# Side-chain changes in a minibinder against a mycobacterial carboxyltransferase domain

A helical tyrosine, offering both a ring for packing and a hydroxyl for hydrogen bonding, sat at the heart of the target site. The target was the N-terminal CoA carboxyltransferase domain of the biotin-dependent acetyl-/propionyl-coenzyme A carboxylase beta6 subunit from Mycobacterium bovis.

Target sequence: MTIMAPEAVGESLDPRDPLLRLSNFFDDGSVELLHERDRSGVLAAAGTVNGVRTIAFCTDGTVMGGAMGVEGCTHIVNAYDTAIEDQSPIVGIWHSGGARLAEGVRALHAVGQVFEAMIRASGYIPQISVVVGFAAGGAAYGPALTDVVVMAPESRVFVTGPDVVRSVTGEDVDMASLGGPETHHKKSGVCHIVADDELDAYDRGRRLVGLFCQQGHFDRSKAE

Starting 64-residue minibinder: QDPFTPEEDAEAIAKMKKFMEIVREYLKKHRVFYGDAYLENTNNVLAVLSETKPDFDKIFEYMS

A model of the two together, with the target as the first chain:
Amino acid sequence: MTIMAPEAVGESLDPRDPLLRLSNFFDDGSVELLHERDRSGVLAAAGTVNGVRTIAFCTDGTVMGGAMGVEGCTHIVNAYDTAIEDQSPIVGIWHSGGARLAEGVRALHAVGQVFEAMIRASGYIPQISVVVGFAAGGAAYGPALTDVVVMAPESRVFVTGPDVVRSVTGEDVDMASLGGPETHHKKSGVCHIVADDELDAYDRGRRLVGLFCQQGHFDRSKAE
Amino acid sequence: QDPFTPEEDAEAIAKMKKFMEIVREYLKKHRVFYGDAYLENTNNVLAVLSETKPDFDKIFEYMS
């Protein structure tokens, strides 16, 4: 895995840059954008993970804190449709404050479309969430509705809005969830893994892609 | 950013309500991490969406 950390690339890249994050997740040189870069707050791409075709999207923490509006949610839904059609795993890299206030009720509807896509994908393709910043409000549902959640140590998931903040930090829950053998015995839903840092979170996400492919739920012929 | 029309608001409310109902059924069927908190948040959003004149500021408190 080639590491594209900001300190290794120098001063020009914001570490929250979604292309940088996607490049750190995918195999070197394999990133193929699914749409042109824009200010939607989301970048979606296809690529390979140890040769396995994988679809991923990354919320853009540099644009309105990663808030999801109509266009950004459309990119996520299209990524889901692509992954379902390809029978590829899908990975969400989350750094987002949730629905875009400025777009009003249209943003709420768009976030709902993302939830619907995640539920359509459930049981058909593996879904992995890699949380690398805040995942709040509507964005907190992304990790909840996917098969496995990997959290960088500084990341946090907030289920409720700013007036009623329930801290779903990695402190008590992540340590308890990942520190013992009971974590792998928990029933359906979310299985939290706490990584050592952001780059390790991508590595663990990559390993999960490999594990799901060993279960024979994918066409692996393209990996050869 | 164009202002929303009343027709666009009504359509978006109806669609969001449908999607949140799907999410609620998923959360009831699947035990997710902090699932009770997600179910409570989802029920709160649905309650506001079911009002005659939904308070969007309140919905955004749950969704942003």

All structures and binding outcomes were predicted by computer, and none was measured at the bench.

The tyrosine, target Y141, met binder helices 1 and 2. Helix 1 also ran along the target from V105 to I119, the following loop reached target V190 and H192, and helix 3 lay against target A99 and L108. Each variant was compared with the parent sequence, the best design at that point.

## 1. F4->L, D9->E and Y38->M

Introduced into the binder, F4->L, D9->E and Y38->M improved the predicted affinity. In helix 2, methionine gave up the tyrosine's hydrogen bonds but still packed against target A140, Y141 and V159, perhaps fitting this nonpolar patch more easily than a rigid ring. Binder L4 stayed against target R106, and E9 only grazed target V105. No change could be credited alone, and all three were carried forward.

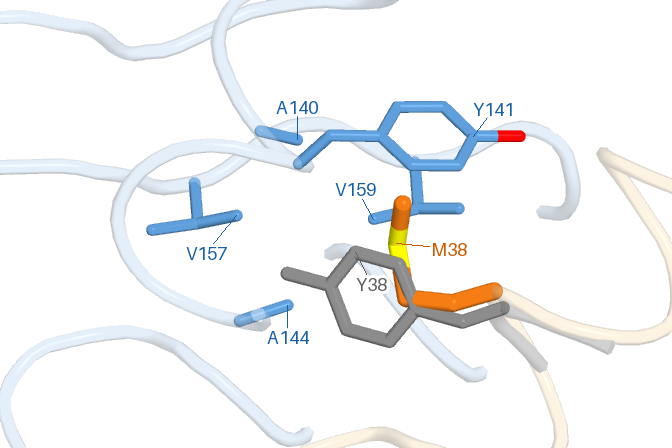
Y38->M near target A140, Y141, A144 and V159, with the old side chain gray, the new one orange and target residues blue. These views use one predicted model apiece and draw its polar contacts as dashes; some don't hold up in repeat predictions, and the text doesn't count them.

## 2. Y62->Q and M63->F

Y62->Q and M63->F were expected to make a far looser binder than the parent sequence. In helix 3, position 62 remained marginal, while F63 kept methionine's backbone hydrogen bonds to target A99 and G138 and its packing against target L108, F115 and Y141. These largely unchanged contacts did not explain the loss.

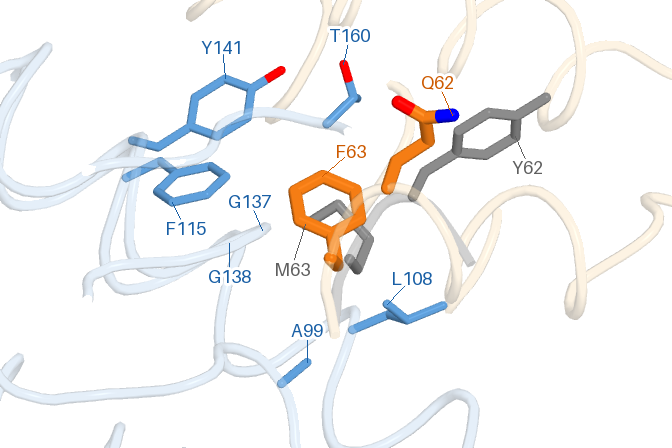
M63->F and Y62->Q with target A99, L108, F115, G138 and Y141.

## 3. H30->L and N41->F

The model indicated that H30->L and N41->F greatly weakened the interface. No reliable bound arrangement emerged. In the parent sequence, loop residue H30 had no consistent target contact, whereas N41 in helix 2 hydrogen-bonded to target Y141 and T160. Replacing that amide with a bulky ring incapable of such bonds was the likelier cause.

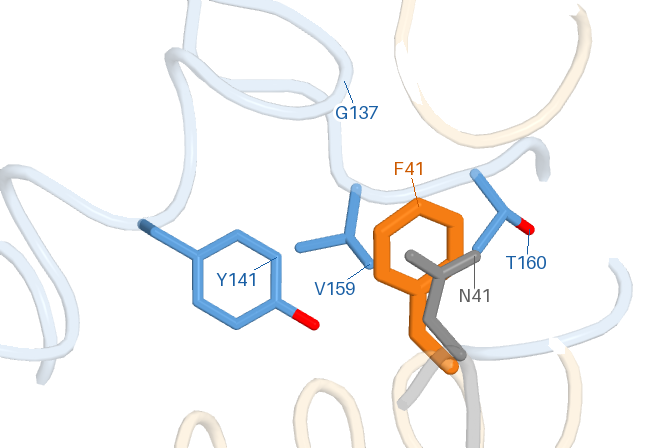
N41->F with target G137, Y141, V159 and T160.

## 4. M20->Y, V32->I and Y62->L

Incorporating M20->Y, V32->I and Y62->L left the computed affinity about the same. Tyrosine in helix 1 rested on target F115 and Y141 as methionine had, suggesting that either could cover these rings. Loop residue I32 kept target A144 and added H192, while binder L62 remained peripheral. The parent sequence was retained.

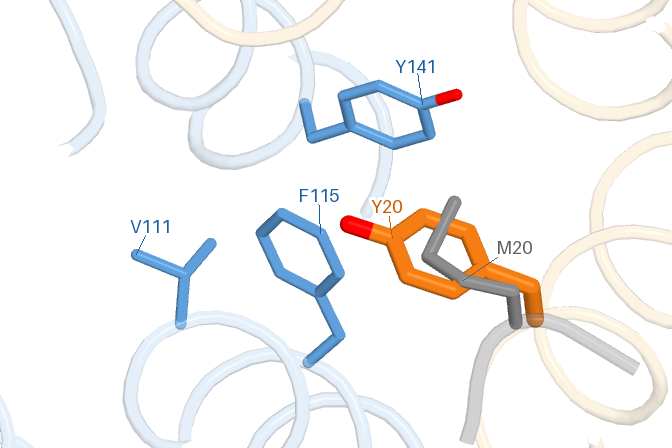
M20->Y with target V111, F115 and Y141.

## 5. F33->W, Y34->W and S64->D

Following F33->W, Y34->W and S64->D, the binder was expected to bind much less tightly. Both loop tryptophans found new partners, but position 33 left target M151 and position 34 lost its hydrogen bond to the target A140 backbone. At the binder's C terminus, D64 only brushed target A99, where serine had packed. Excess bulk in the loop or the added charge may have been responsible.

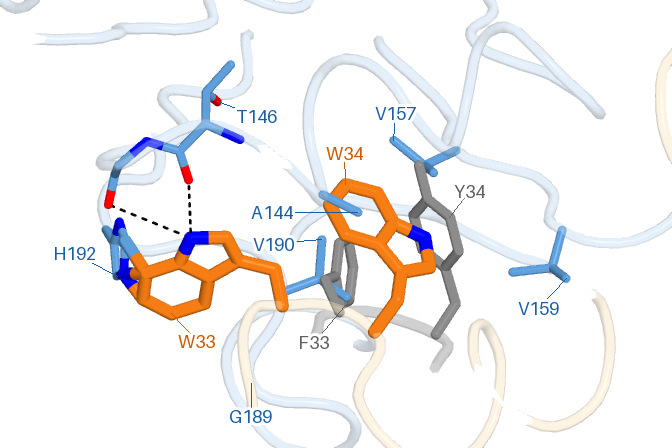
F33->W and Y34->W with target A144, T146, D147, V157, V190 and H192.

## 6. Y26->M, M38->W and Y62->L

Against the parent sequence, Y26->M, M38->W and Y62->L lost heavily on predicted binding. The binder could not be placed with confidence. Y62->L had been tolerated in variant 4, so suspicion fell on the other changes. Methionine at 26, in helix 1, lacked the hydroxyl that could bond to target S122, and tryptophan at 38 may have been too large beside target A140 and Y141.

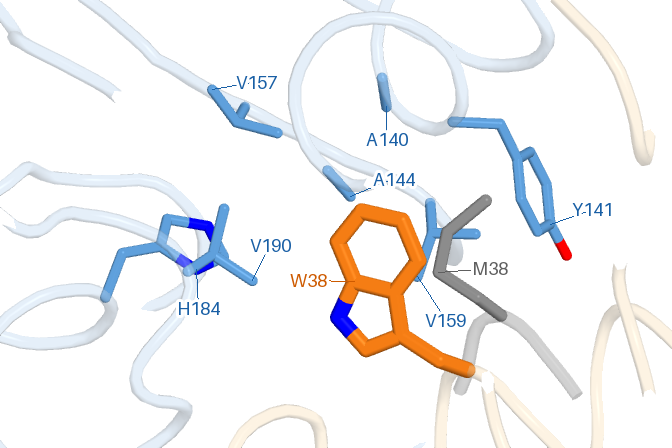
M38->W with target A140, Y141, A144 and V159.

## 7. R31->P and A37->E

Introduced together, R31->P and A37->E roughly conserved the modelled affinity. Loop residue P31 only skimmed target G189, where arginine had packed, and E37 in helix 2 kept target V159 while reaching V164. Both positions seemed permissive of these changes, but neither change was kept.

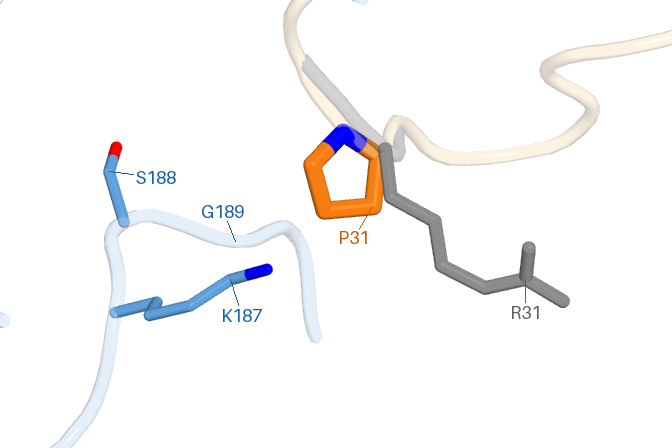
R31->P with target K187, S188 and G189.

## 8. K15->H, A37->P and M63->I

K15->H, A37->P and M63->I were predicted to make a much looser binder. Binder H15 gained a hydrogen bond to target H109. I63 kept its backbone bonds and met target V111, but no longer packed against F115 or Y141, plausibly because branched isoleucine lacks methionine's reach. Proline at 37 loosened contact with target V159 and may also have strained helix 2.

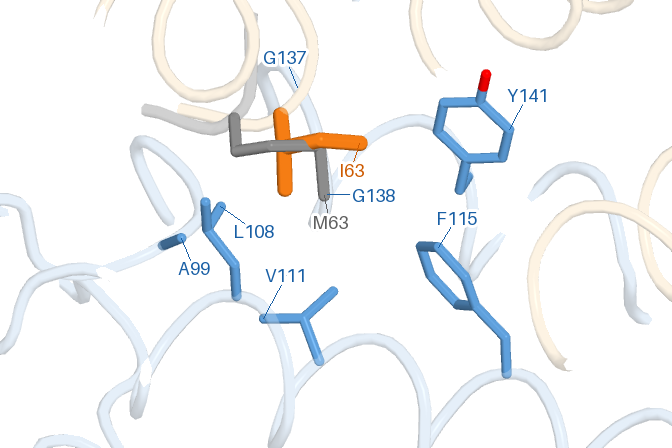
M63->I with target A99, L108, V111, F115 and Y141.

## 9. A12->M, M38->V and T42->L

According to the model, A12->M, M38->V and T42->L sharply weakened the interface. In helix 2, the shorter V38 lost target A140 and Y141, and L42 lost threonine's hydrogen bonding to Y141. Binder M12 spread onto target R106 and H109, but this apparently could not offset the reduced hold on the central tyrosine.

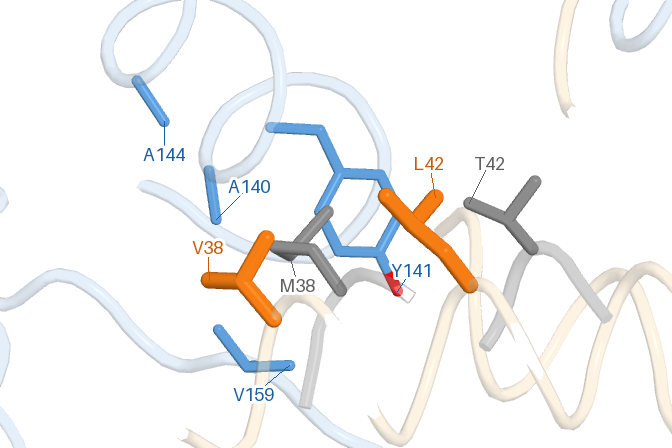
M38->V and T42->L with target A140, Y141, A144 and V159.

## 10. L4->Y and V32->F

Incorporating L4->Y and V32->F reduced the predicted affinity. Both loop residues gained contacts, Y4 with target V105 and F32 with target V190. However, binder A12 left target V105 for H109, which binder M16 and F19 no longer packed against. The rings may have displaced helix 1, although similar shifts in variant 4 carried no evident cost.

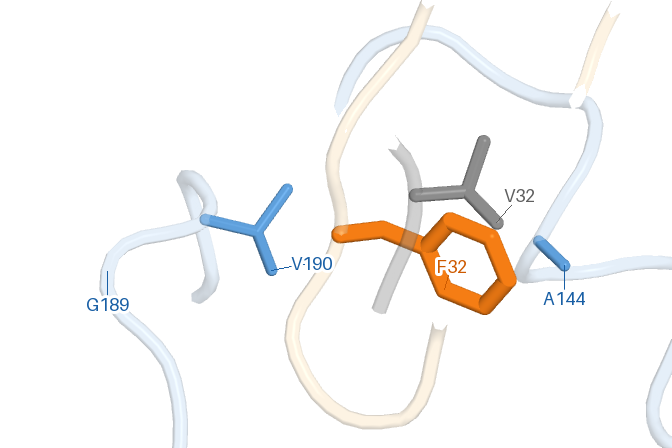
V32->F with target A144, G189 and V190.

## 11. R31->S and I59->W

Following R31->S and I59->W, the binder was predicted to hold the target far less tightly. S31 lost packing against target G189, but so had the tolerated proline in variant 7. This pointed tentatively to W59, which kept target L108 and added V105 but may have crowded helix 3 against that surface.

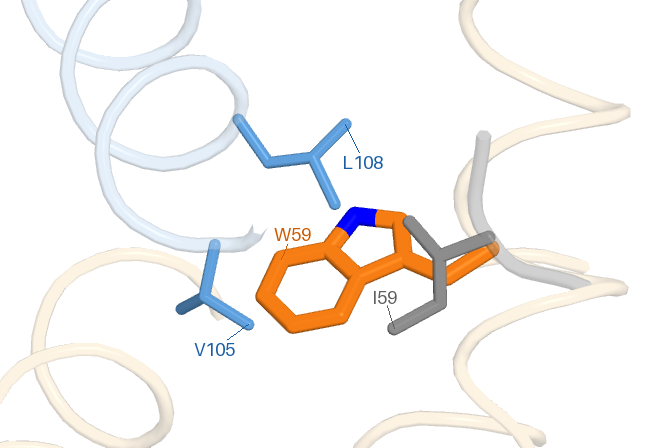
I59->W with target V105 and L108.

## 12. Q1->S and F19->S

Against the parent sequence, Q1->S and F19->S won on predicted binding. In helix 1, S19 gave up the ring's contacts with target H109 and Q113, stayed against G112 and hydrogen-bonded to E116. A small hydroxyl plausibly suited this acidic neighbor better than a phenyl ring. Binder S1 also formed a hydrogen bond, to target R106, so the credit could not be divided. Both changes were carried forward.

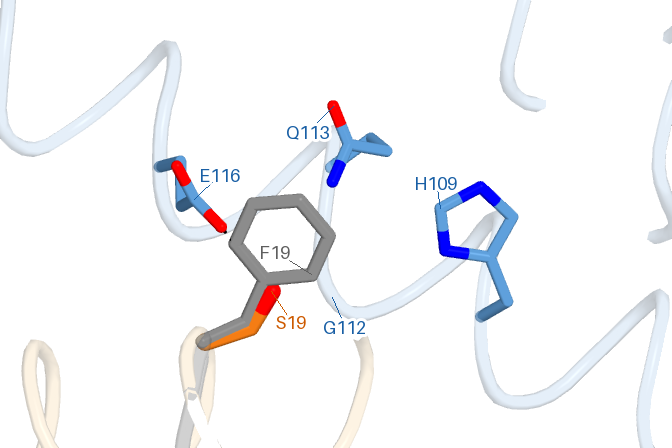
F19->S with target H109, G112, Q113 and E116.

## 13. S1->Q, V32->R and F33->A

Introduced into the new parent sequence, S1->Q, V32->R and F33->A compromised the computed affinity. Binder R32 made a salt bridge with target D147, but A33 lost phenylalanine's packing against target V149, M151 and H192, and binder Q1 lacked the hydrogen bond to target R106. The new polar contacts apparently did not repay these losses.

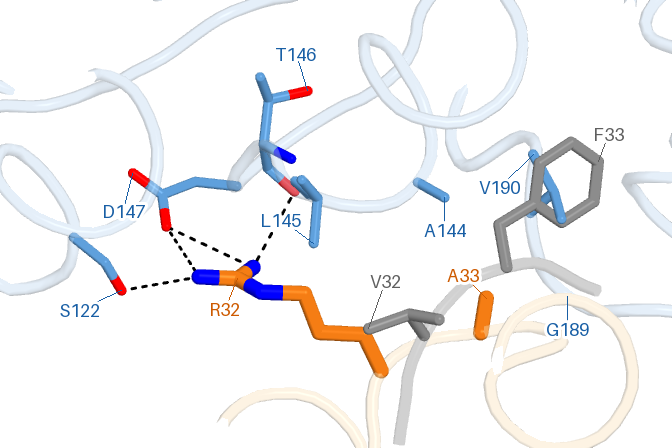
F33->A and V32->R with target S122, L145, D147, G189 and V190.

## 14. D2->P, Y34->M and F56->V

D2->P, Y34->M and F56->V were predicted to make a slightly tighter binder than the parent sequence. Binder P2 preserved the backbone hydrogen bond to target R106, although S1 lost its bond to that residue. Loop residue M34 kept target V157 and exchanged V159 and V164 for H184, while V56 in helix 3 still covered target V105. The contacts gave no clear cause for the small gain. All three changes were kept.

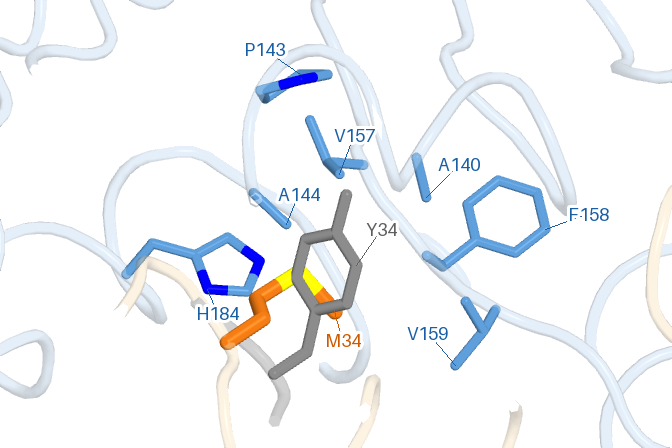
Y34->M with target P143, A144, V157, V159 and H184.

## What the predictions favored

Variant 14 was the best design overall, with a confidently modelled interface and far better predicted binding than the start. It carried Q1->S, D2->P, F4->L, D9->E, F19->S, Y34->M, Y38->M and F56->V.

Final sequence: SPPLTPEEEAEAIAKMKKSMEIVREYLKKHRVFMGDAMLENTNNVLAVLSETKPDVDKIFEYMS

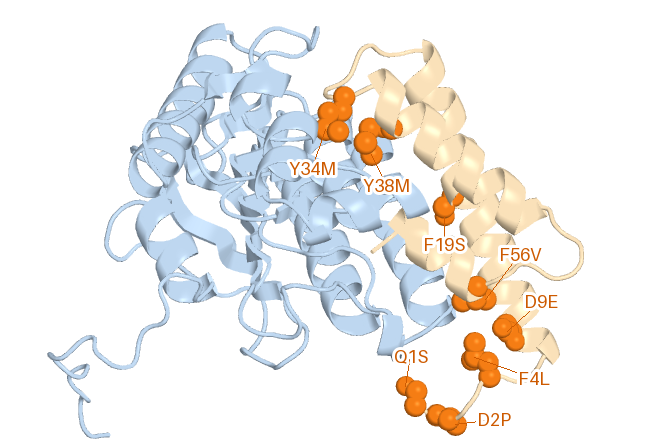
The final complex, with the target pale blue, the binder pale orange and side chains that differ from the start as orange spheres.

Because changes came in groups, preferences at single positions remained inferences. The predictions favored surrounding target Y141 with polar binder residues N41 and T42 and flexible methionines at 38 and 63, the latter also anchored through its backbone to target A99 and G138. Binder M16, M20, V23, I59 and F60 covered the hydrophobic surface around target L108 and F115, with tyrosine tolerated at 20. Beyond this core, the favored binder had serine at 19 beside target E116, tyrosine at 26 beside target S122, and phenylalanine and methionine at 33 and 34 against the target's strands.

The predictions disfavored variants with tryptophan at binder positions 33, 34, 38 or 59, phenylalanine at 63, beta-branched residues at 38 or 63, alanine at 33, or nonpolar replacements at 41 and 42. Side chains matched in size and polarity to their target neighbors generally fared better than those that simply added contact.